# A nanobody against a POTRA domain-containing protein

The binder covers a surface of strands and loops on a POTRA domain-containing protein from Alphaproteobacteria. On one side, a loop presents isoleucine, threonine and glutamate. On the other, a methionine sits beside a turn with accessible backbone groups and charged neighbours.

Target sequence: MKLFNWLLGVSFCFLNSYGEKMSYVPGTEDIPLMEGTSHITEEPNVFDASQGRVSISKVISSSQIREIESFYENSLVNLGWKGLSKNKYQRGNQLLDIKIDPMGEKTLITFELKESR

Starting nanobody: QVQLVESGGGPVEAGGSLRLSCAASGRIGSNYAMAWFRQAPGKEREFLSVLFIALDEASIADSVKGRFTMSRDPAKITVYLQMNGLKPEDTAVYYCAAVDLSDKPVSPNADDFKDWGQGTQVTVSS

Modelled complex:
Amino acid sequence: MKLFNWLLGVSFCFLNSYGEKMSYVPGTEDIPLMEGTSHITEEPNVFDASQGRVSISKVISSSQIREIESFYENSLVNLGWKGLSKNKYQRGNQLLDIKIDPMGEKTLITFELKESR
Amino acid sequence: QVQLVESGGGPVEAGGSLRLSCAASGRIGSNYAMAWFRQAPGKEREFLSVLFIALDEASIADSVKGRFTMSRDPAKITVYLQMNGLKPEDTAVYYCAAVDLSDKPVSPNADDFKDWGQGTQVTVSS
């Protein structure tokens, strides 16, 4: 249904690309939540460490690993993040680590955001 | 700390069905995941399924997809593994495990599950 999402699902696919207010990973201000993802922790887990703050959020996705990696490679660069290595990004004093773990037919995604002081 | 007790194992004929239960005691919060693993003699523990409490959603390993399903009692203290179409290769000790996903650093493999039951034996005869 290639054009189905273009015509019937247009509100999700089109709007997510061009101007609908995007959902964000809990505990972040602007890390986009990939479509079809559900958060599995009610609130981000926040730890105060000696070198800064660490926020951890977990979500579950039915997407394949490569699709998840591609989405964040594209979206995070557009938001000013610099890729340090696969699934690791830096922007200013923020370091983002995205851990992707398949668990059967679903995939667990863990976002670890470190903010240095 | 969570205590887990499996039940419902036993002998079963090939092609048959069993439902395993895992009763949890202690604090199971919405940030928990509960999982089923099995271990055949001489093998490592094999992941079978996980249920994310907050979503009431299960994910099943490809090796048993279509035959096994995981579910939860709406009262939130018991999870089940429904096993259909059992084969002699399914003979193993079946373990229930739990983890608080708010703990860091947590990964969904066996090494990161903190609470384990004692196991229940399933024996499938041909």
């Amino acid at each position: 249904m290639k054009l189905f999402n273009w015509l019937l699902g247009v509100s999700f696919c089109f709007l997510n690309s061009y101007g609908e207010k995007m959902s964000y990973v809990p505990g972040t201000e602007d890390i986009p939540l990939m479509e079809g993802t559900s958060h599995i922790t009610e609130e981000p887990n926040v730890f105060d460490a000696s070198q800064g703050r660490v926020s951890i959020s977990k979500v579950i996705s039915s997407s394949q690993i490569r699709e998840i990696e591609s989405f964040y490679e594209n979206s995070l660069v557009n938001l000013g993040w610099k890729g340090l290595s696969k699934n690791k990004y830096q922007r200013g004093n923020q370091l983002l680590d995205i851990k992707i773990d398949p668990m059967g037919e679903k995939t667990l995604i863990t976002f670890e955001l470190k903010e240095s002081r | 700390q969570v205590q887990l007790v499996e039940s419902g194992g036993g002998p079963v004929e090939a092609g048959g069905s069993l439902r395993l239960s895992c009763a949890a005691s202690g604090r199971i919060g919405s940030n928990y995941a509960m999982a089923w693993f099995r271990q055949a003699p001489g093998k490592e523990r094999e992941f079978l399924s996980v249920l994310f409490i907050a979503l009431d959603e299960a994910s099943i390993a490809d090796s048993v997809k279509g035959r096994f399903t995981m579910s939860r009692d709406p009262a939130k203290i018991t999870v089940y593994l429904q096993m259909n179409g059992l084969k002699p290769e399914d003979t193993a000790v079946y373990y229930c495990a739990a983890v608080d996903l708010s703990d860091k650093p947590v990964s969904p493999n066996a090494d990161d599950f903190k609470d384990w039951g004692q196991g229940t034996q399933v024996t499938v005869s041909s």

Structures and outcomes are all computed, with each effect on binding judged from a predicted complex rather than measured. Numbering is sequential along each chain and follows no antibody scheme.

In the starting model, the binder's second binding loop, CDR2, lays Phe52 and Leu55 against target Ile40 and Ile60. CDR1 reaches target Glu42, CDR3 hydrogen-bonds to target Asn45 and Lys58, and the framework meets target Met103 and Glu105. Each round makes one replacement in the parent sequence, meaning the best design so far.

## Round 1: Ser30His

On a quick computational pass, Ser30His in CDR1 seems binding-neutral. Serine hydrogen-bonds to target Glu42, whereas histidine only grazes target Ile40 and Glu42. Binder Asn31 also loses its bond to the target Glu42 backbone, which suggests that these polar contacts contribute little net benefit. Serine stays.

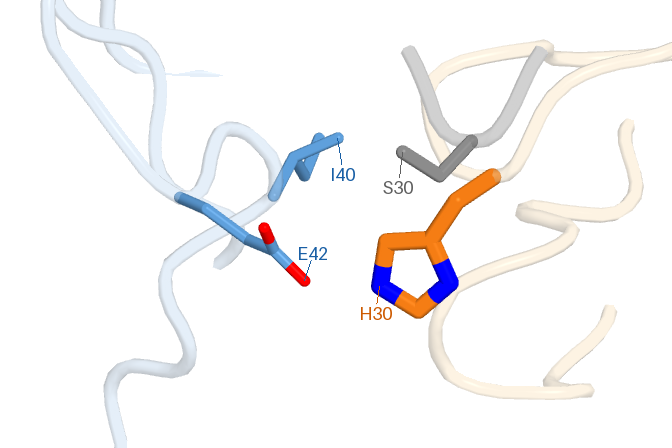
Ser30His beside target Ile40 and Glu42, with the old side chain gray, the new one orange and target residues blue. Here and below, any dashes link polar atoms that lie close in one sampled model; the text follows the consensus of the predictions, so the two can differ.

## Round 2: Ala54His

Ala54His in CDR2 is predicted to outperform the parent sequence by a wide margin. Alanine scarcely reaches target Ile40, while histidine lies against target Ile40, Thr41 and Glu42. Binder Leu55 gains contact with target His39, and binder Leu101 with target Thr41. The ring probably fills unused space along this loop and helps seat its neighbours. His54 is carried forward.

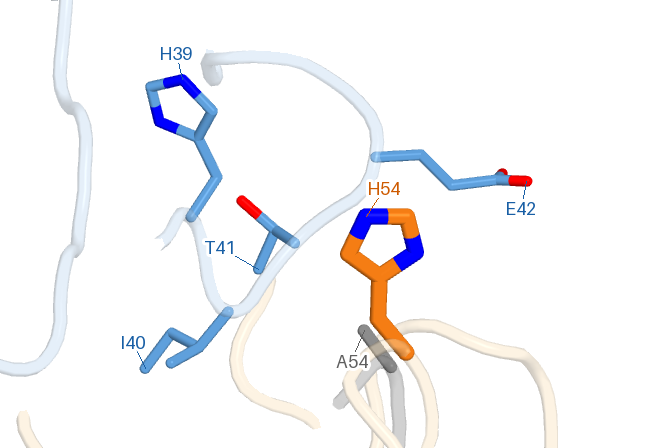
Ala54His with target His39, Ile40, Thr41 and Glu42.

## Round 3: Ser102Leu

Carrying Ser102Leu in CDR3, the binder is expected to attach about as firmly as the parent sequence. Both residues hydrogen-bond through their backbone to target Asn45. Leucine adds contact with target Thr41, but covering this partly polar residue apparently brings little. Serine is retained.

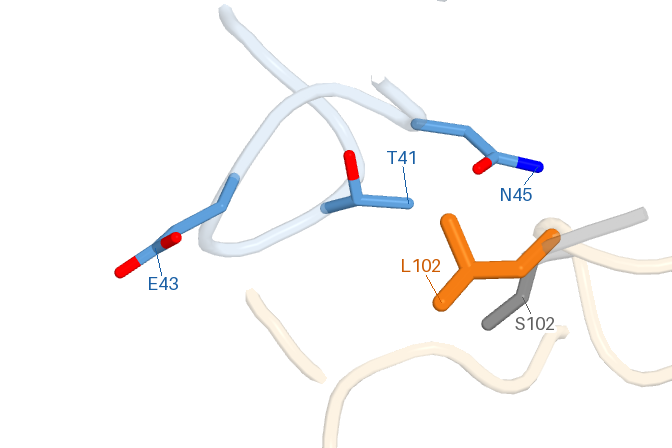
Ser102Leu with target Thr41, Glu43 and Asn45.

## Round 4: Ser59Thr

Computed scoring places Ser59Thr in CDR2 far below the parent sequence. Serine hydrogen-bonds to the backbone of target Met103, Glu105 and Lys106. Threonine still rests against Lys106 but keeps only the bond to Met103. Elsewhere, binder Phe52 gains contact with target Met103, and binder Leu55 loses target His39. The extra methyl group probably prevents the hydroxyl from settling into the tight turn. The replacement is dropped.

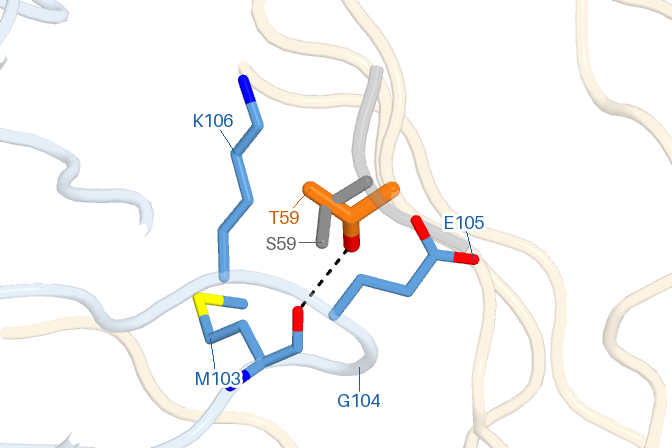
Ser59Thr with target Met103, Gly104, Glu105 and Lys106.

## Round 5: Lys104Asn

A quick look at the prediction suggests that Lys104Asn in CDR3 helps binding. In the current parent sequence, lysine only brushes target Lys58, and asparagine does the same, so the contacts do not explain the gain. Removing a positive charge near another lysine is one possible reason. Asn104 joins His54 in the parent sequence.

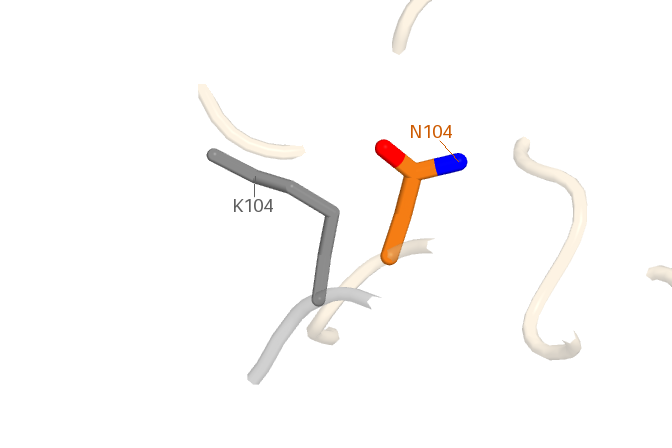
Lys104Asn, with no target residue close enough to draw.

## Round 6: Ala58Leu

Set against the parent sequence, Ala58Leu in CDR2 underperforms in the model. Alanine's backbone hydrogen-bonds to target Lys106, while leucine loses that bond and makes only glancing contact. The larger side chain may push the binder backbone out of position. Alanine stays.

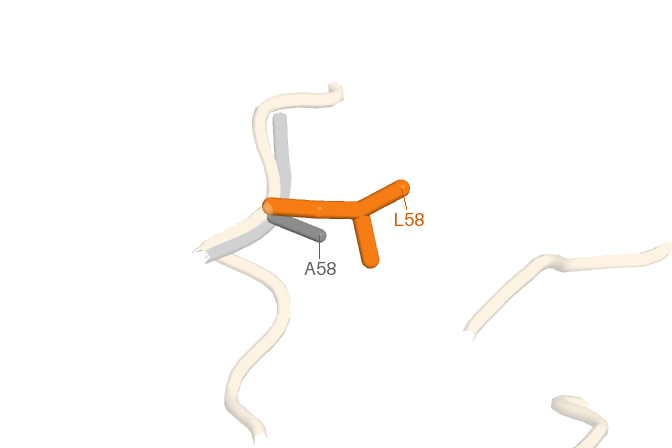
Ala58Leu, with no target residue within drawing distance.

## Round 7: Ser30Thr

With Ser30Thr in CDR1, the binder is predicted to hold the target with roughly equal firmness. Threonine preserves both serine's hydrogen bond and its packing with target Glu42. There seems to be room for the methyl group, but no benefit from it. The parent sequence is unchanged.

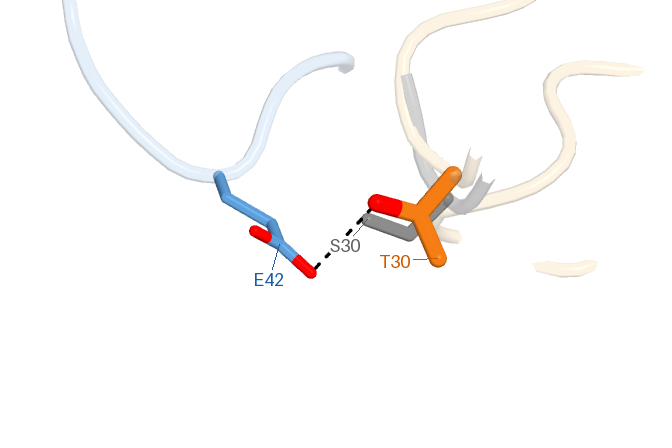
Ser30Thr beside target Glu42.

## Round 8: Ser59Arg

The prediction ranks Ser59Arg in CDR2 far below the parent sequence. The variant cannot be placed reliably on the target, so its contacts are unknown. Arginine is probably much too long for the space where serine bonds to the backbone of target Met103, Glu105 and Lys106. Serine is kept.

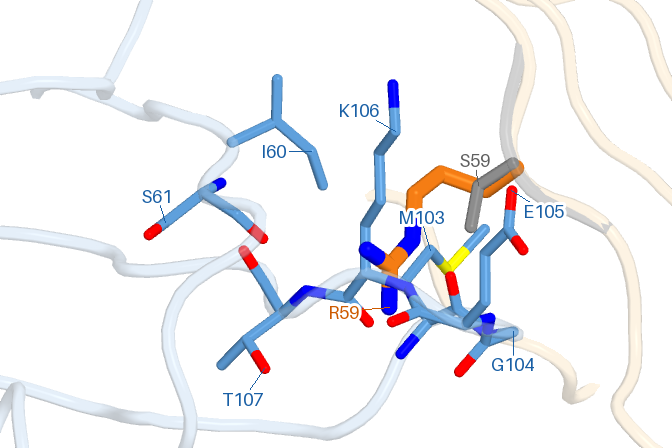
Ser59Arg laid onto the earlier design's pose, with target Ile60, Ser61 and Met103 through Thr107.

## Round 9: Leu101Tyr

At first pass, Leu101Tyr in CDR3 seems to hurt predicted binding. Tyrosine keeps leucine's contacts with target Ile40 and Thr41 and adds a hydrogen bond to the Ile40 backbone, but its own backbone no longer bonds to target Lys58. Binder Asn31 and His54 both lose contact with target Thr41, and Asn31 loses its bond to the target Glu42 backbone. The ring may crowd a patch shared by all three binding loops. Leucine stays.

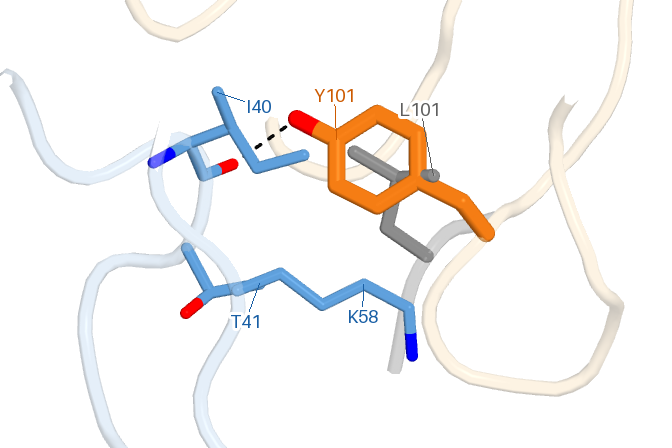
Leu101Tyr with target Ile40, Thr41 and Lys58.

## Round 10: Phe52Leu

In computed standing, Phe52Leu in CDR2 falls far short of the parent sequence. Phenylalanine covers target Ile40 and Ile60, while the leucine variant yields no trustworthy binding arrangement. Hydrophobicity alone appears insufficient, and spanning both isoleucines may take the reach and flat face of the ring. The replacement is set aside.

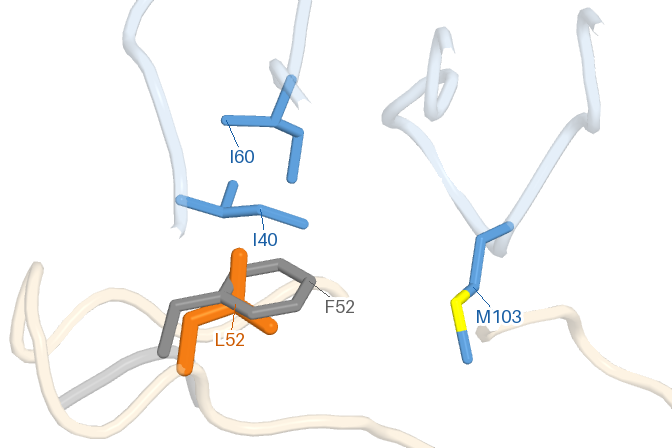
Phe52Leu with target Ile40, Ile60 and Met103.

## Round 11: Pro108Ala

Carrying Pro108Ala in CDR3, the binder is expected to attach more firmly. Proline rests on target Met103, whereas alanine only skims target Pro102 and Met103. The gains appear nearby: binder Asn104 forms a backbone hydrogen bond to target Lys58, and binder Val106 meets target Met103. A small residue without proline's ring may let the rest of the loop settle closer. Ala108 is carried forward with His54 and Asn104.

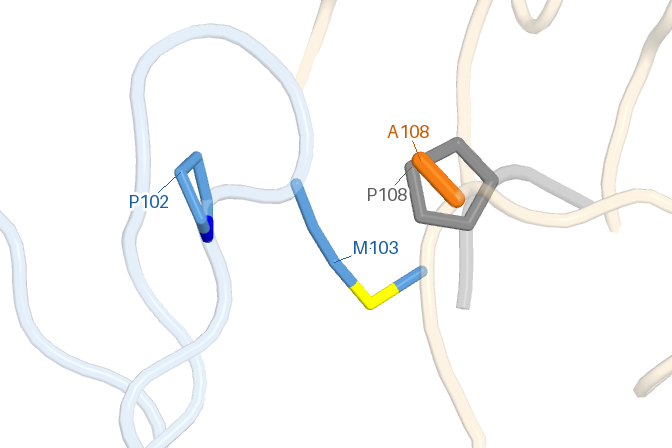
Pro108Ala with target Pro102 and Met103.

## Round 12: Ser107Asp

Scoring of the modelled complex puts Ser107Asp in CDR3 far below the parent sequence. Serine sits against target Asp101, but aspartate finds no stable contact and the binder shifts. Binder Leu101 gains packing with target Lys58, while binder Asn104 loses its bond to that lysine and binder Val106 leaves target Met103 and Leu108. Repulsion between the two aspartates is a plausible cause. Serine remains.

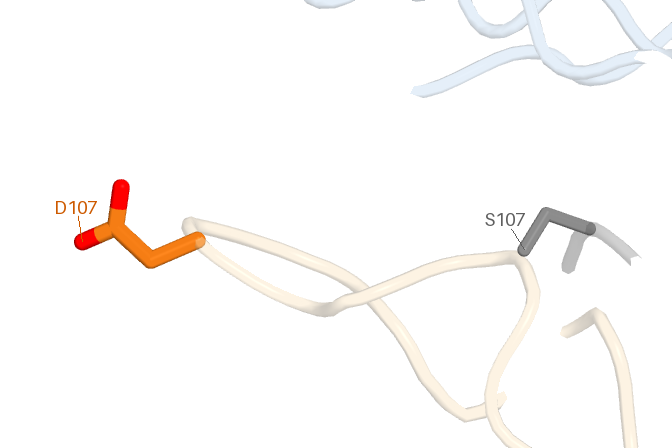
Ser107Asp with the old binder laid onto the new pose and no target residue near enough to draw.

## Round 13: Met34Leu

A quick reading of the model suggests that Met34Leu in CDR1 is binding-neutral. Neither residue touches the target consistently, as fits a position that usually points into the nanobody core. Binder Val106 picks up contact with target Lys58 without evident benefit. Methionine is kept.

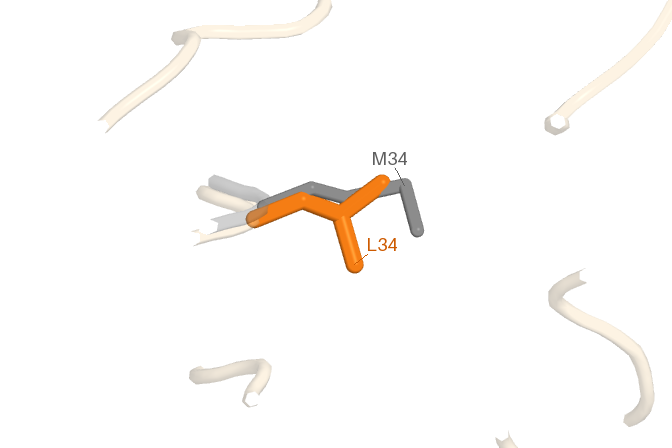
Met34Leu, with no target residue close enough to appear.

## Round 14: Ala108Ile

Ala108Ile in CDR3 is predicted to underperform the parent sequence severely. Alanine lightly touches target Pro102 and Met103. With isoleucine the binder docks differently, and the new residue makes backbone-to-backbone hydrogen bonds with target Val46 and Asp48 and leans on target Phe47. The branched side chain probably does not fit the original arrangement. Alanine stays.

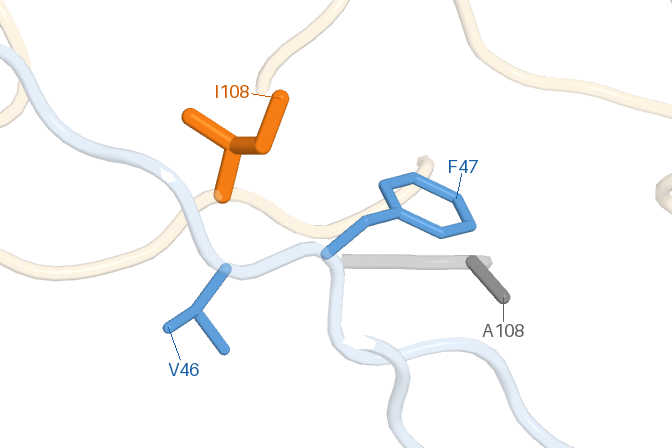
Ala108Ile with target Val46 and Phe47, showing the old binder laid onto the new pose.

## Round 15: Ser59Asp

With Ser59Asp in CDR2, the binder is expected to attach much less firmly, and no dependable pose emerges. Serine's hydroxyl can both donate and accept hydrogen bonds at the target backbone. Charged aspartate can only accept them and would sit near target Glu105. Together with threonine and arginine, it suggests that this turn selects for both size and bonding chemistry. Serine is retained.

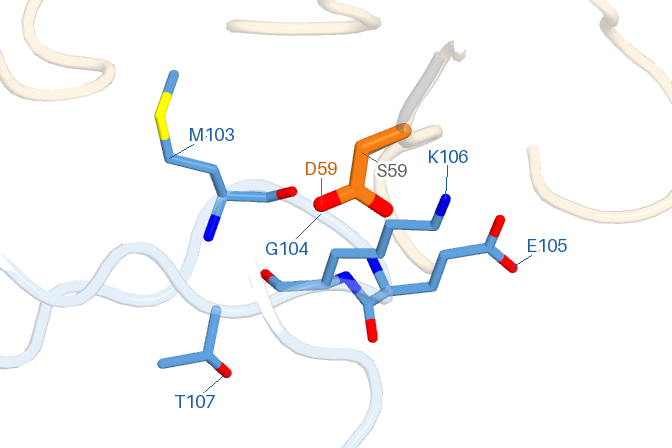
Ser59Asp laid onto the earlier design's pose, with target Met103 through Thr107.

## Round 16: Ser107Thr

Computed scoring places Ser107Thr in CDR3 about level with the parent sequence. Threonine lies against target Asp101 just as serine does. The contrast with aspartate suggests that this site tolerates a little extra bulk but not a negative charge. The replacement is not carried forward.

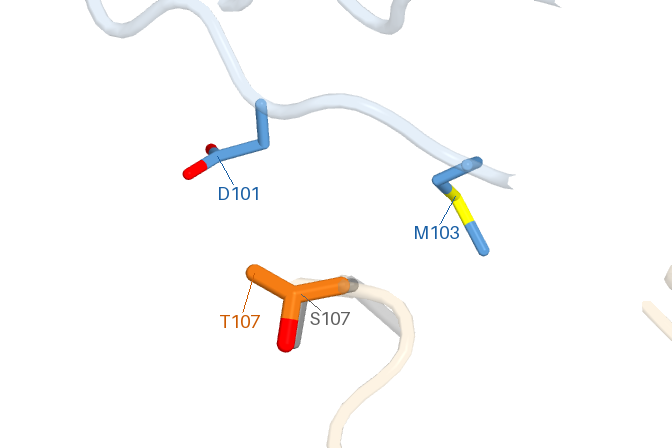
Ser107Thr with target Asp101 and Met103.

## The resulting design

The best design carries Ala54His, Lys104Asn and Pro108Ala. Its predicted binding is far better than that of the starting nanobody, and its interface is modelled with confidence.

Final sequence: QVQLVESGGGPVEAGGSLRLSCAASGRIGSNYAMAWFRQAPGKEREFLSVLFIHLDEASIADSVKGRFTMSRDPAKITVYLQMNGLKPEDTAVYYCAAVDLSDNPVSANADDFKDWGQGTQVTVSS

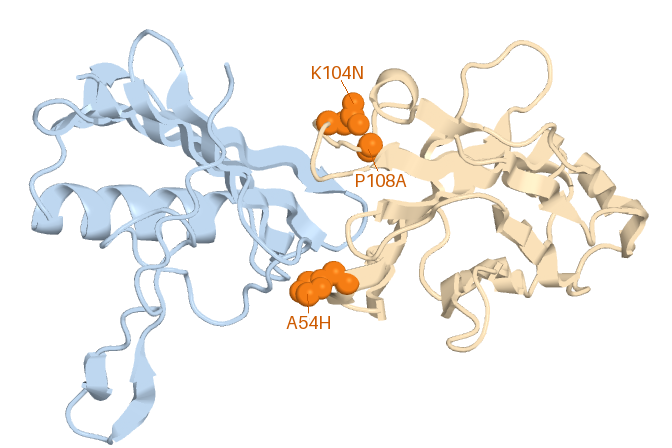
The whole final complex, with the target pale blue, the binder pale orange and the side chains that differ from the start as orange spheres.

## What this target wants from a binder

Around target Ile40 and Ile60, the predictions favor close, shape-matched packing. Binder Phe52 spans the isoleucines, His54 covers the adjoining loop and gives the largest gain, and Leu101 suits its space better than tyrosine does.

At the target turn from Met103 to Lys106, they favor the small hydroxyl of binder Ser59, with a compact Ala58 beside it. Binder Phe47 and Val50 cover target Met103, while binder Glu57 and Lys65 form salt bridges with target Lys106 and Glu105, respectively. No round tests those four binder positions.

In CDR3, the models prefer neutral asparagine to lysine at 104, serine or threonine at 107, and a small alanine at 108. Binder positions 30, 34 and 102 tolerate the replacements tried but gain nothing from them.

The predictions argue against replacing binder Ser59, trading the ring at 52 for leucine, adding bulk at 58, 101 or 108, and placing a negative charge at 107. Overall, they favor filling open space while preserving the hydrogen bonds that involve either partner's backbone.